The starting design is a 113-residue nanobody set against the allosteric domain of the aspartate carbamoyltransferase regulatory chain. Nothing here has been made or tested in a lab, so every structure and binding effect is a prediction.

Target sequence: MLTVDEILNGVVIDHITAGTGLGLYHMMELEKLHDASVALLQNVRSQKSGKKDIIKIEGDVSKLNFDILGYLDPKITITVIENGHIVNKIRPKQPQRLVNVIKCTNPRCVTSIEEGCDHIFTLTPSGRYRCVYCEQEFRVKP

Starting nanobody: DVQLVESGGGLVQPGGSLRLSCAASESISNYLVMAWYRQGPGEQRELVAVISNNGEANYADSVKGRFTISRDNAKNMVYLLMSNLRPEDTAVYYCNRIYRGPWGQGTQVTVSS

Folding the sequences together gives this model.
Amino acid sequence: MLTVDEILNGVVIDHITAGTGLGLYHMMELEKLHDASVALLQNVRSQKSGKKDIIKIEGDVSKLNFDILGYLDPKITITVIENGHIVNKIRPKQPQRLVNVIKCTNPRCVTSIEEGCDHIFTLTPSGRYRCVYCEQEFRVKP
Amino acid sequence: DVQLVESGGGLVQPGGSLRLSCAASESISNYLVMAWYRQGPGEQRELVAVISNNGEANYADSVKGRFTISRDNAKNMVYLLMSNLRPEDTAVYYCNRIYRGPWGQGTQVTVSS
């Protein structure tokens, strides 16, 4: 079994869809966390899904924006660890509104025609995101 | 650094209630978690309650069902509503974001028998 040092103070981003952890690492800009140690574990065994990716972060995570996780992968959990103990488990919520996080791909949308338009989406009850201009819906996908 | 000011402590009889407040000097909306800790006489500081930025709360077993943590991101405030207080709840109470110092002065809660 692959082993990595336990987190004393930081977070474990767990239940990441296998194969998507590296993309998440880059989208969260984790390579720029110079005061923290970051480990990416790919394709590890999961009882729930057979396999998963995991990101472990030792250090100060207070400046990271975790809201994007709720958009990208609703199964992700964040385990917060202090002094070697789990103090919270958080399931990131999908943001109600996305601005320039994803792009509308409808060629008839004003955002596809005009330069400088913001790409704005709102969360629907079904968990999909709807473009505010053309109302085309997109599924949550990394 | 953020400055955190705790208030609302005092002397209370067993079974009583208190509401602690924590005022932050900057926006707390981006902090993943905020927490209350306590330190009793001669004891190490212990985690009492945590609340995430999306409102999910967790409590130490010793206070579960009696304490309620909340946060008001618009006012930069964190609260701890303490009910059915017991003498063992006597401590200096601190708020902080998880894993970061520095600590504030705290607010003393004394539950007299």

Residues are numbered sequentially along each chain, with no antibody numbering scheme.

The nanobody's CDR2 loop lies along a target strand and the loop that follows it. Its V50 and S52 touch target N88 and I90, N58 hydrogen-bonds to target N88, and N54 and E56 bond to the backbone of target R91. In CDR1, L32 rests on target F66, I78 and I90. The framework contributes Y37, hydrogen-bonded to target E82, and L47, against target V87. From CDR3, I98 and Y99 touch target E82 and N9, while R100 forms a salt bridge with target D60.

Each round changes the current lead, the best design so far, and is compared with it.

## Round 1: positions 53 and 58

What does N53→S + N58→L do in CDR2?

Prediction: Computed binding goes down, and the variant cannot be placed reliably on the target. N53 has no steady contact to lose, but leucine cannot make N58's hydrogen bond to target N88. That may be the cost, though the changes are not tested separately.

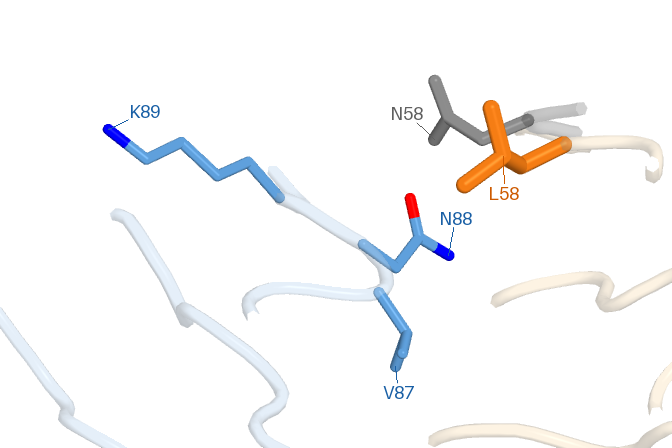
N58→L near target V87, N88 and K89, with the old side chain in gray, the new one in orange and target residues in blue. In every panel, a dashed line is a polar contact in that particular model; some don't hold up in repeat predictions, and the text doesn't count them.

## Round 2: positions 32 and 99

How does L32→V + Y99→I, spanning CDR1 and CDR3, fare?

Prediction: The pair is predicted to weaken binding, and no dependable pose emerges. Valine has less reach than L32 toward target F66, I78 and I90, and isoleucine lacks the ring and hydroxyl Y99 presents near target N9. Either loss could matter.

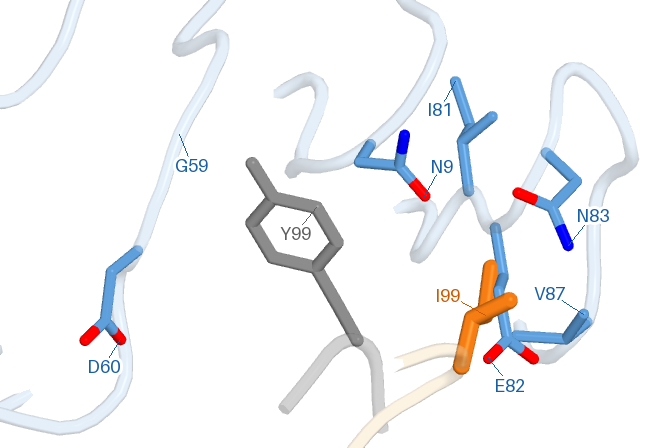
Y99→I laid onto the earlier design's pose, near target N9, D60 and E82.

## Round 3: position 99

What about Y99→R alone in CDR3?

Prediction: The predicted effect is negative, with the pose uncertain. Target D60 and E82 might seem to invite a positive charge, but a flexible arginine is apparently a poor substitute for the flat ring against target N9.

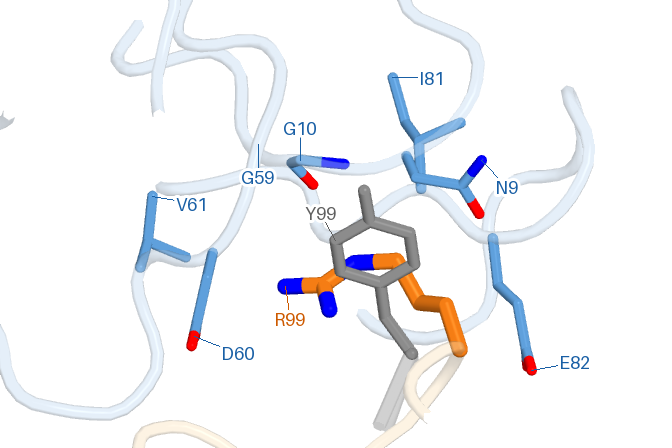
Y99→R beside target N9, G10, D60 and E82.

## Round 4: position 32

What happens with L32→Y in CDR1?

Prediction: Computed binding falls, and the fit becomes unclear. Leucine sits against the hydrophobic patch of target F66, I78 and I90, where tyrosine may be too bulky or its hydroxyl too polar.

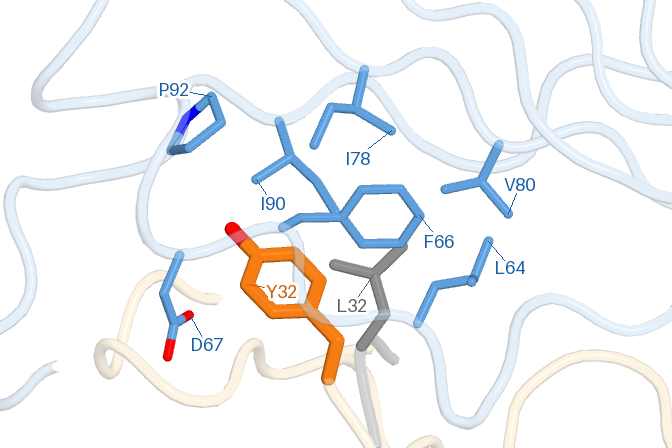
L32→Y among target F66, I78, V80 and I90.

## Round 5: positions 50 and 58

How does CDR2 respond to V50→H + N58→S?

Prediction: Together they are predicted to weaken binding, leaving no trustworthy pose. Both original residues contact target N88. Histidine could crowd it, or serine could be too short to keep N58's hydrogen bond.

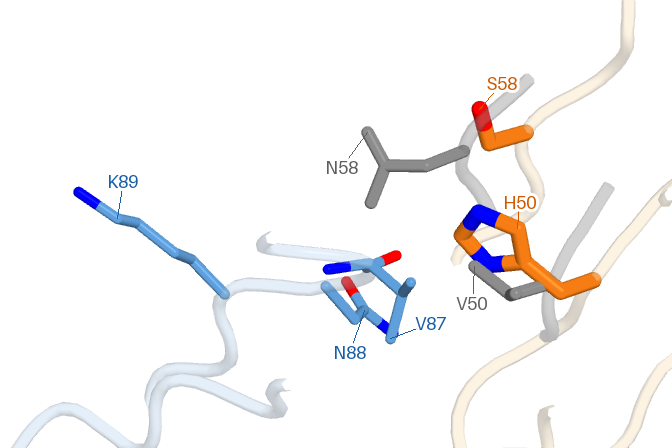
V50→H + N58→S beside target V87, N88 and K89.

## Round 6: position 32

What does L32→R do in CDR1?

Prediction: The predicted effect is negative, and the placement is unresolved. Arginine would bring a charge to target F66, I78 and I90, whose side chains cannot replace the water it sheds. The starting design remains the current lead.

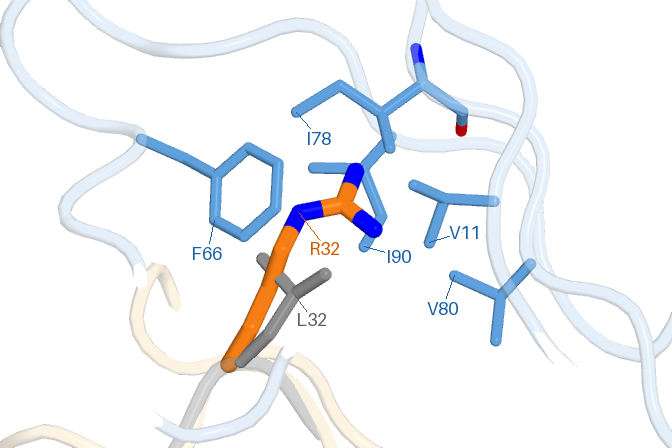
L32→R laid onto the earlier design's pose, near target F66, I78 and I90.

## Round 7: position 54

What comes of N54→Q in CDR2?

Prediction: Computed binding goes up, and this becomes the current lead. N54 touches target K93 and hydrogen-bonds with it and the R91 backbone. Q54 gives up the R91 bond but bonds to the K93 backbone and lies against target I90, P92 and K93. Its extra carbon probably lets it cover more of this loop. Nanobody R97 also picks up target S62.

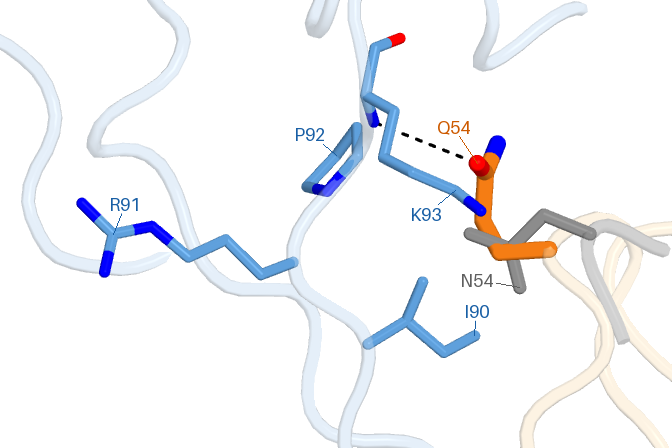
N54→Q beside target I90, R91, P92 and K93.

## Round 8: position 33

How does V33→F play out in CDR1?

Prediction: Computed binding drops sharply, and no convincing pose remains. Valine already meets target V80, so there is probably too little room for a phenyl ring.

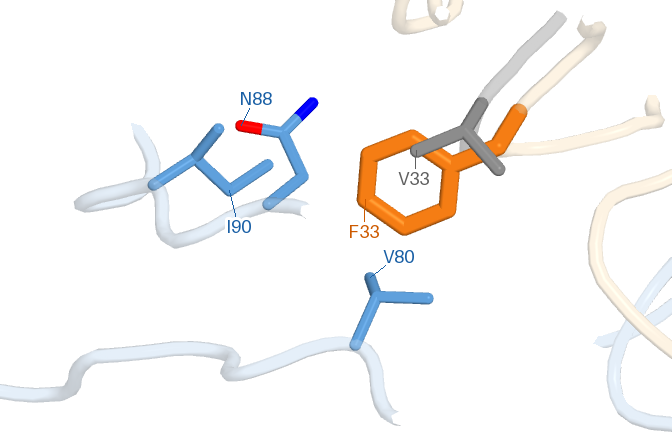
V33→F near target V80, N88 and I90.

## Round 9: position 50

What is the effect of V50→S in CDR2?

Prediction: The change is predicted to strengthen binding greatly, and it joins Q54 in the current lead. V50 only grazes target V87 and N88, whereas serine hydrogen-bonds to both the V87 backbone and N88. A small hydroxyl seems to suit this strand's exposed polar groups. Elsewhere, nanobody E56 regains its bond to the target R91 backbone, while L32 loses target I78 and R97 loses target S62.

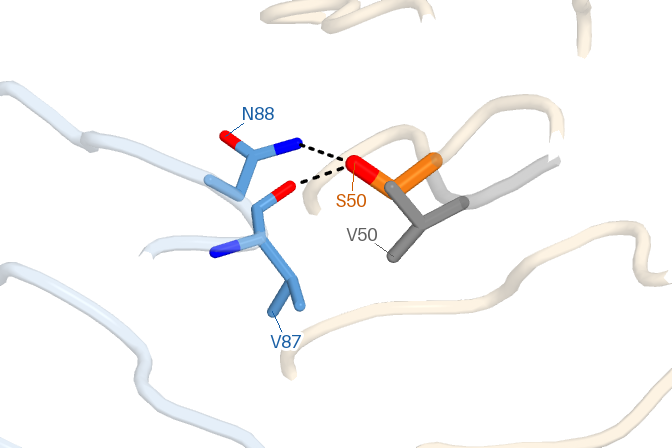
V50→S beside target V87 and N88.

## Round 10: positions 32 and 53

What does L32→I + N53→K do across CDR1 and CDR2?

Prediction: The predicted effect is positive, and both changes enter the current lead. Where L32 touches target F66 and I90, I32 nestles against S62, L64, F66 and V80 and makes a backbone-to-backbone hydrogen bond with S62. N53 merely brushes target D67, but K53 forms a salt bridge with it and leans on F66.

Nanobody Y31 also gains target S62 and K63, and Q54 gains F66, while I98 and Y99 give up some packing. Hydrophobic fit and charge pairing could each help, and the credit cannot be divided.

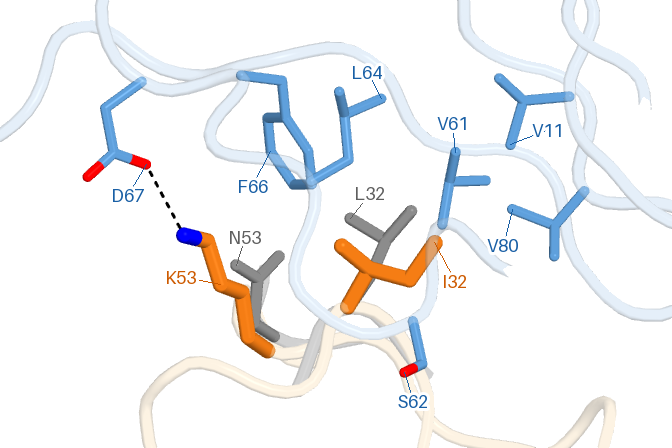
L32→I + N53→K among target S62, L64, F66, D67 and V80.

## Round 11: positions 52 and 98

How does S52→V + I98→V, in CDR2 and CDR3, turn out?

Prediction: Computed binding goes down steeply. V52 adds target N88 to serine's contact with I90, and V98 rests on target E82 and V87, which I98 hardly reaches. However, nanobody I32 trades target L64 and V80 for V61 and I90, and V33 loses target N88. This CDR1 shift may contribute, but the contacts do not clearly explain so large a drop.

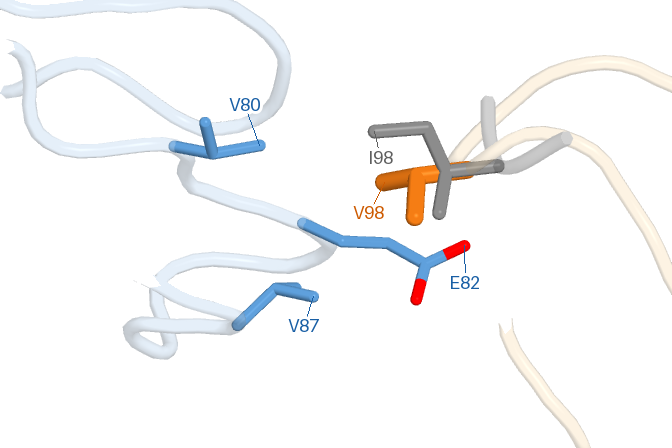
I98→V near target V80, E82 and V87.

## Round 12: position 52

What about S52→T alone in CDR2?

Prediction: Computed binding stays about level, so serine is kept. Threonine touches target N88 as well as I90, but nanobody S50 stops packing against target V87, and E56 loses target I90 and its R91 backbone bond. The gains and losses may cancel.

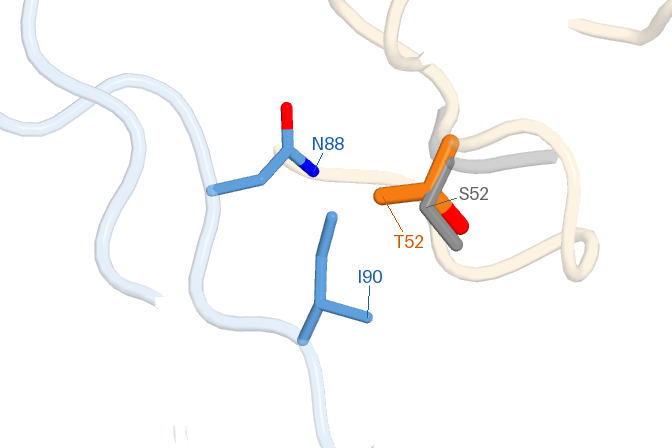
S52→T beside target N88 and I90.

## Round 13: positions 53 and 58

What follows from K53→Y + N58→I in CDR2?

Prediction: The pair is predicted to weaken binding. Y53 touches target F66 and I90 but forfeits the D67 salt bridge. I58 rests on target N88 in place of N58's hydrogen bond, by now made to the V87 backbone. Nanobody I32 also slips off target S62 and L64. The new packing apparently cannot repay these losses.

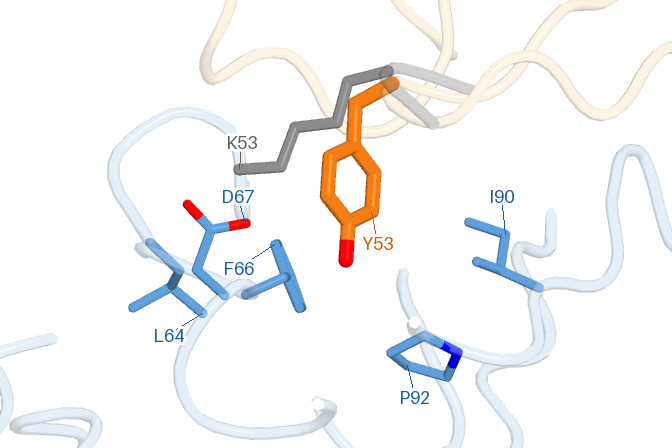
K53→Y near target F66, D67 and I90.

## Round 14: position 31

What does Y31→D do in CDR1?

Prediction: The predicted effect is strongly negative. Tyrosine lies against target S62 and K63, while aspartate scarcely reaches S62 and makes no salt bridge with K63. Nanobody I32 loses target L64 and its S62 backbone bond, and K53 loses target F66, suggesting that the ring helps seat its neighbors.

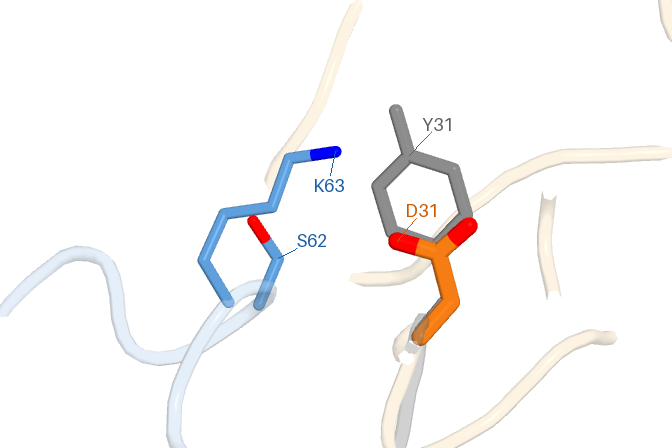
Y31→D beside target S62 and K63.

## Round 15: position 98

How does I98→R fare in CDR3?

Prediction: Computed binding falls a long way, with no reliable pose. I98 only skims target V80, E82 and V87, so lost contacts explain little. A long, charged side chain may fit poorly here or disturb CDR3's shape.

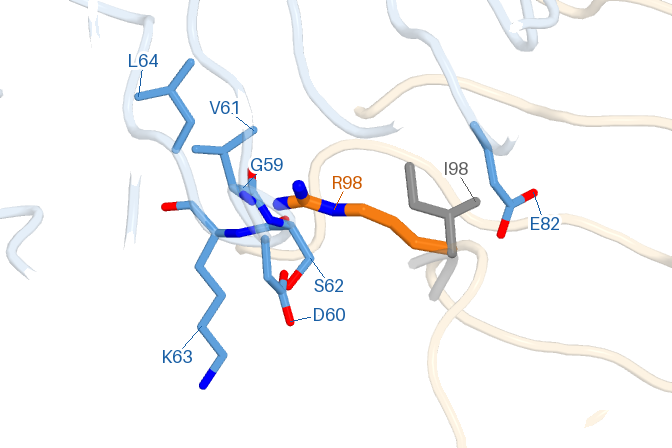
I98→R laid onto the earlier design's pose, near target D60, S62 and E82.

## Round 16: position 31

What happens with Y31→G in CDR1?

Prediction: The change is predicted to weaken binding severely, and the pose is left in doubt. Glycine has no side chain to set against target S62 and K63, and it may loosen the loop. As with aspartate, the missing ring is a likely cause.

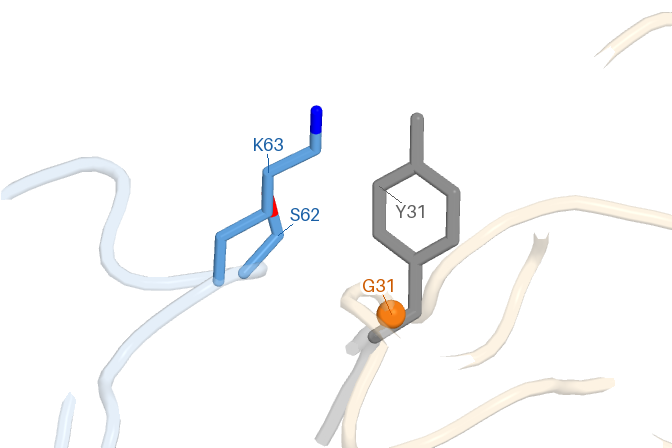
Y31→G laid onto the earlier design's pose, beside target S62 and K63.

## Round 17: position 33

What is the effect of V33→I in CDR1?

Prediction: Computed binding barely moves, and valine stays. Isoleucine keeps the same contacts with target V80 and N88, although nanobody I32 loses V80. The site seems to accept one more carbon, unlike the whole ring of phenylalanine.

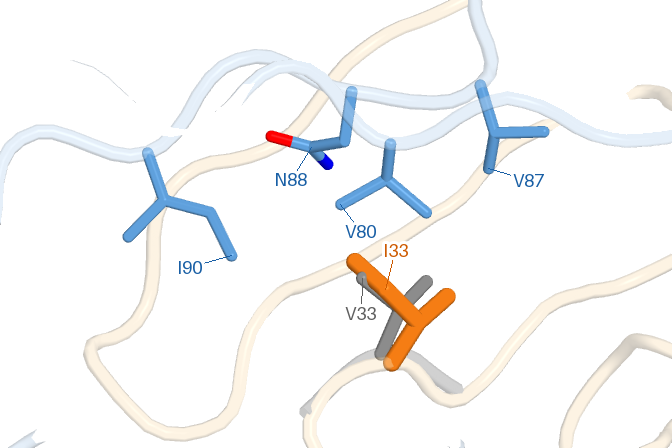
V33→I near target V80, V87, N88 and I90.

## Round 18: position 26

What does E26→N do in CDR1?

Prediction: The predicted effect is about neutral, and the change is not kept. E26 only just reaches target K63, and asparagine has no lasting contact, so this position looks peripheral. In CDR3, Y99 gains a hydrogen bond to the target I81 backbone while R100 loses its salt bridge with target D60.

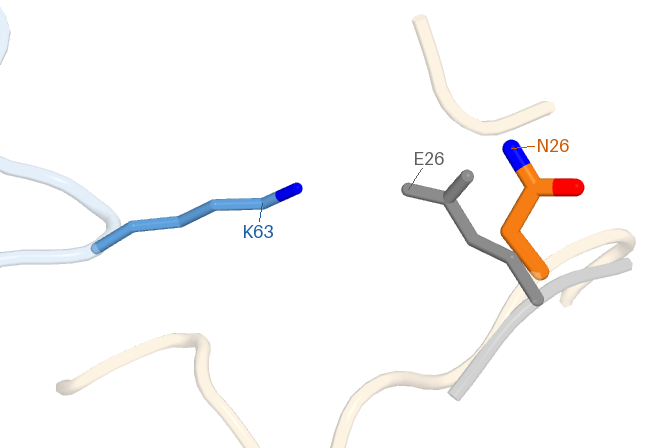
E26→N near target K63.

## What this target wants

The best design comes from round 10 and carries L32→I + V50→S + N53→K + N54→Q. Its modelled interface is confident, and its computed binding is far above the start's.

Final nanobody: DVQLVESGGGLVQPGGSLRLSCAASESISNYIVMAWYRQGPGEQRELVASISKQGEANYADSVKGRFTISRDNAKNMVYLLMSNLRPEDTAVYYCNRIYRGPWGQGTQVTVSS

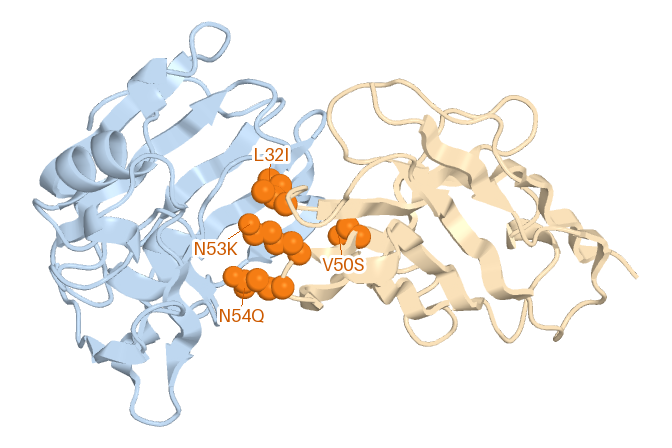
The final complex, with the target in pale blue, the nanobody in pale orange and side chains that differ from the start as orange spheres.

In CDR1, the predictions favor Y31's ring against target S62 and K63, a medium aliphatic residue at 32 against target L64, F66 and V80, and valine or isoleucine at 33. They disfavor aspartate or glycine at 31, tyrosine or arginine at 32, and phenylalanine at 33.

In CDR2, they favor polar side chains that reach a partner: S50 for the target V87 backbone and N88, Q54 for the target's R91–K93 loop, and probably K53 for target D67. Position 52 accepts serine or threonine. N58 looks worth keeping, though it is only ever replaced alongside another change.

In CDR3, they favor keeping Y99, which ends up spanning target N9, G10, D60 to S62 and E82, and avoiding arginine at 98 or 99 despite the nearby acidic residues. Framework Y37 and L47, on target E82 and V87, and R100, paired with target D60, complete the modelled interface, although none is varied here.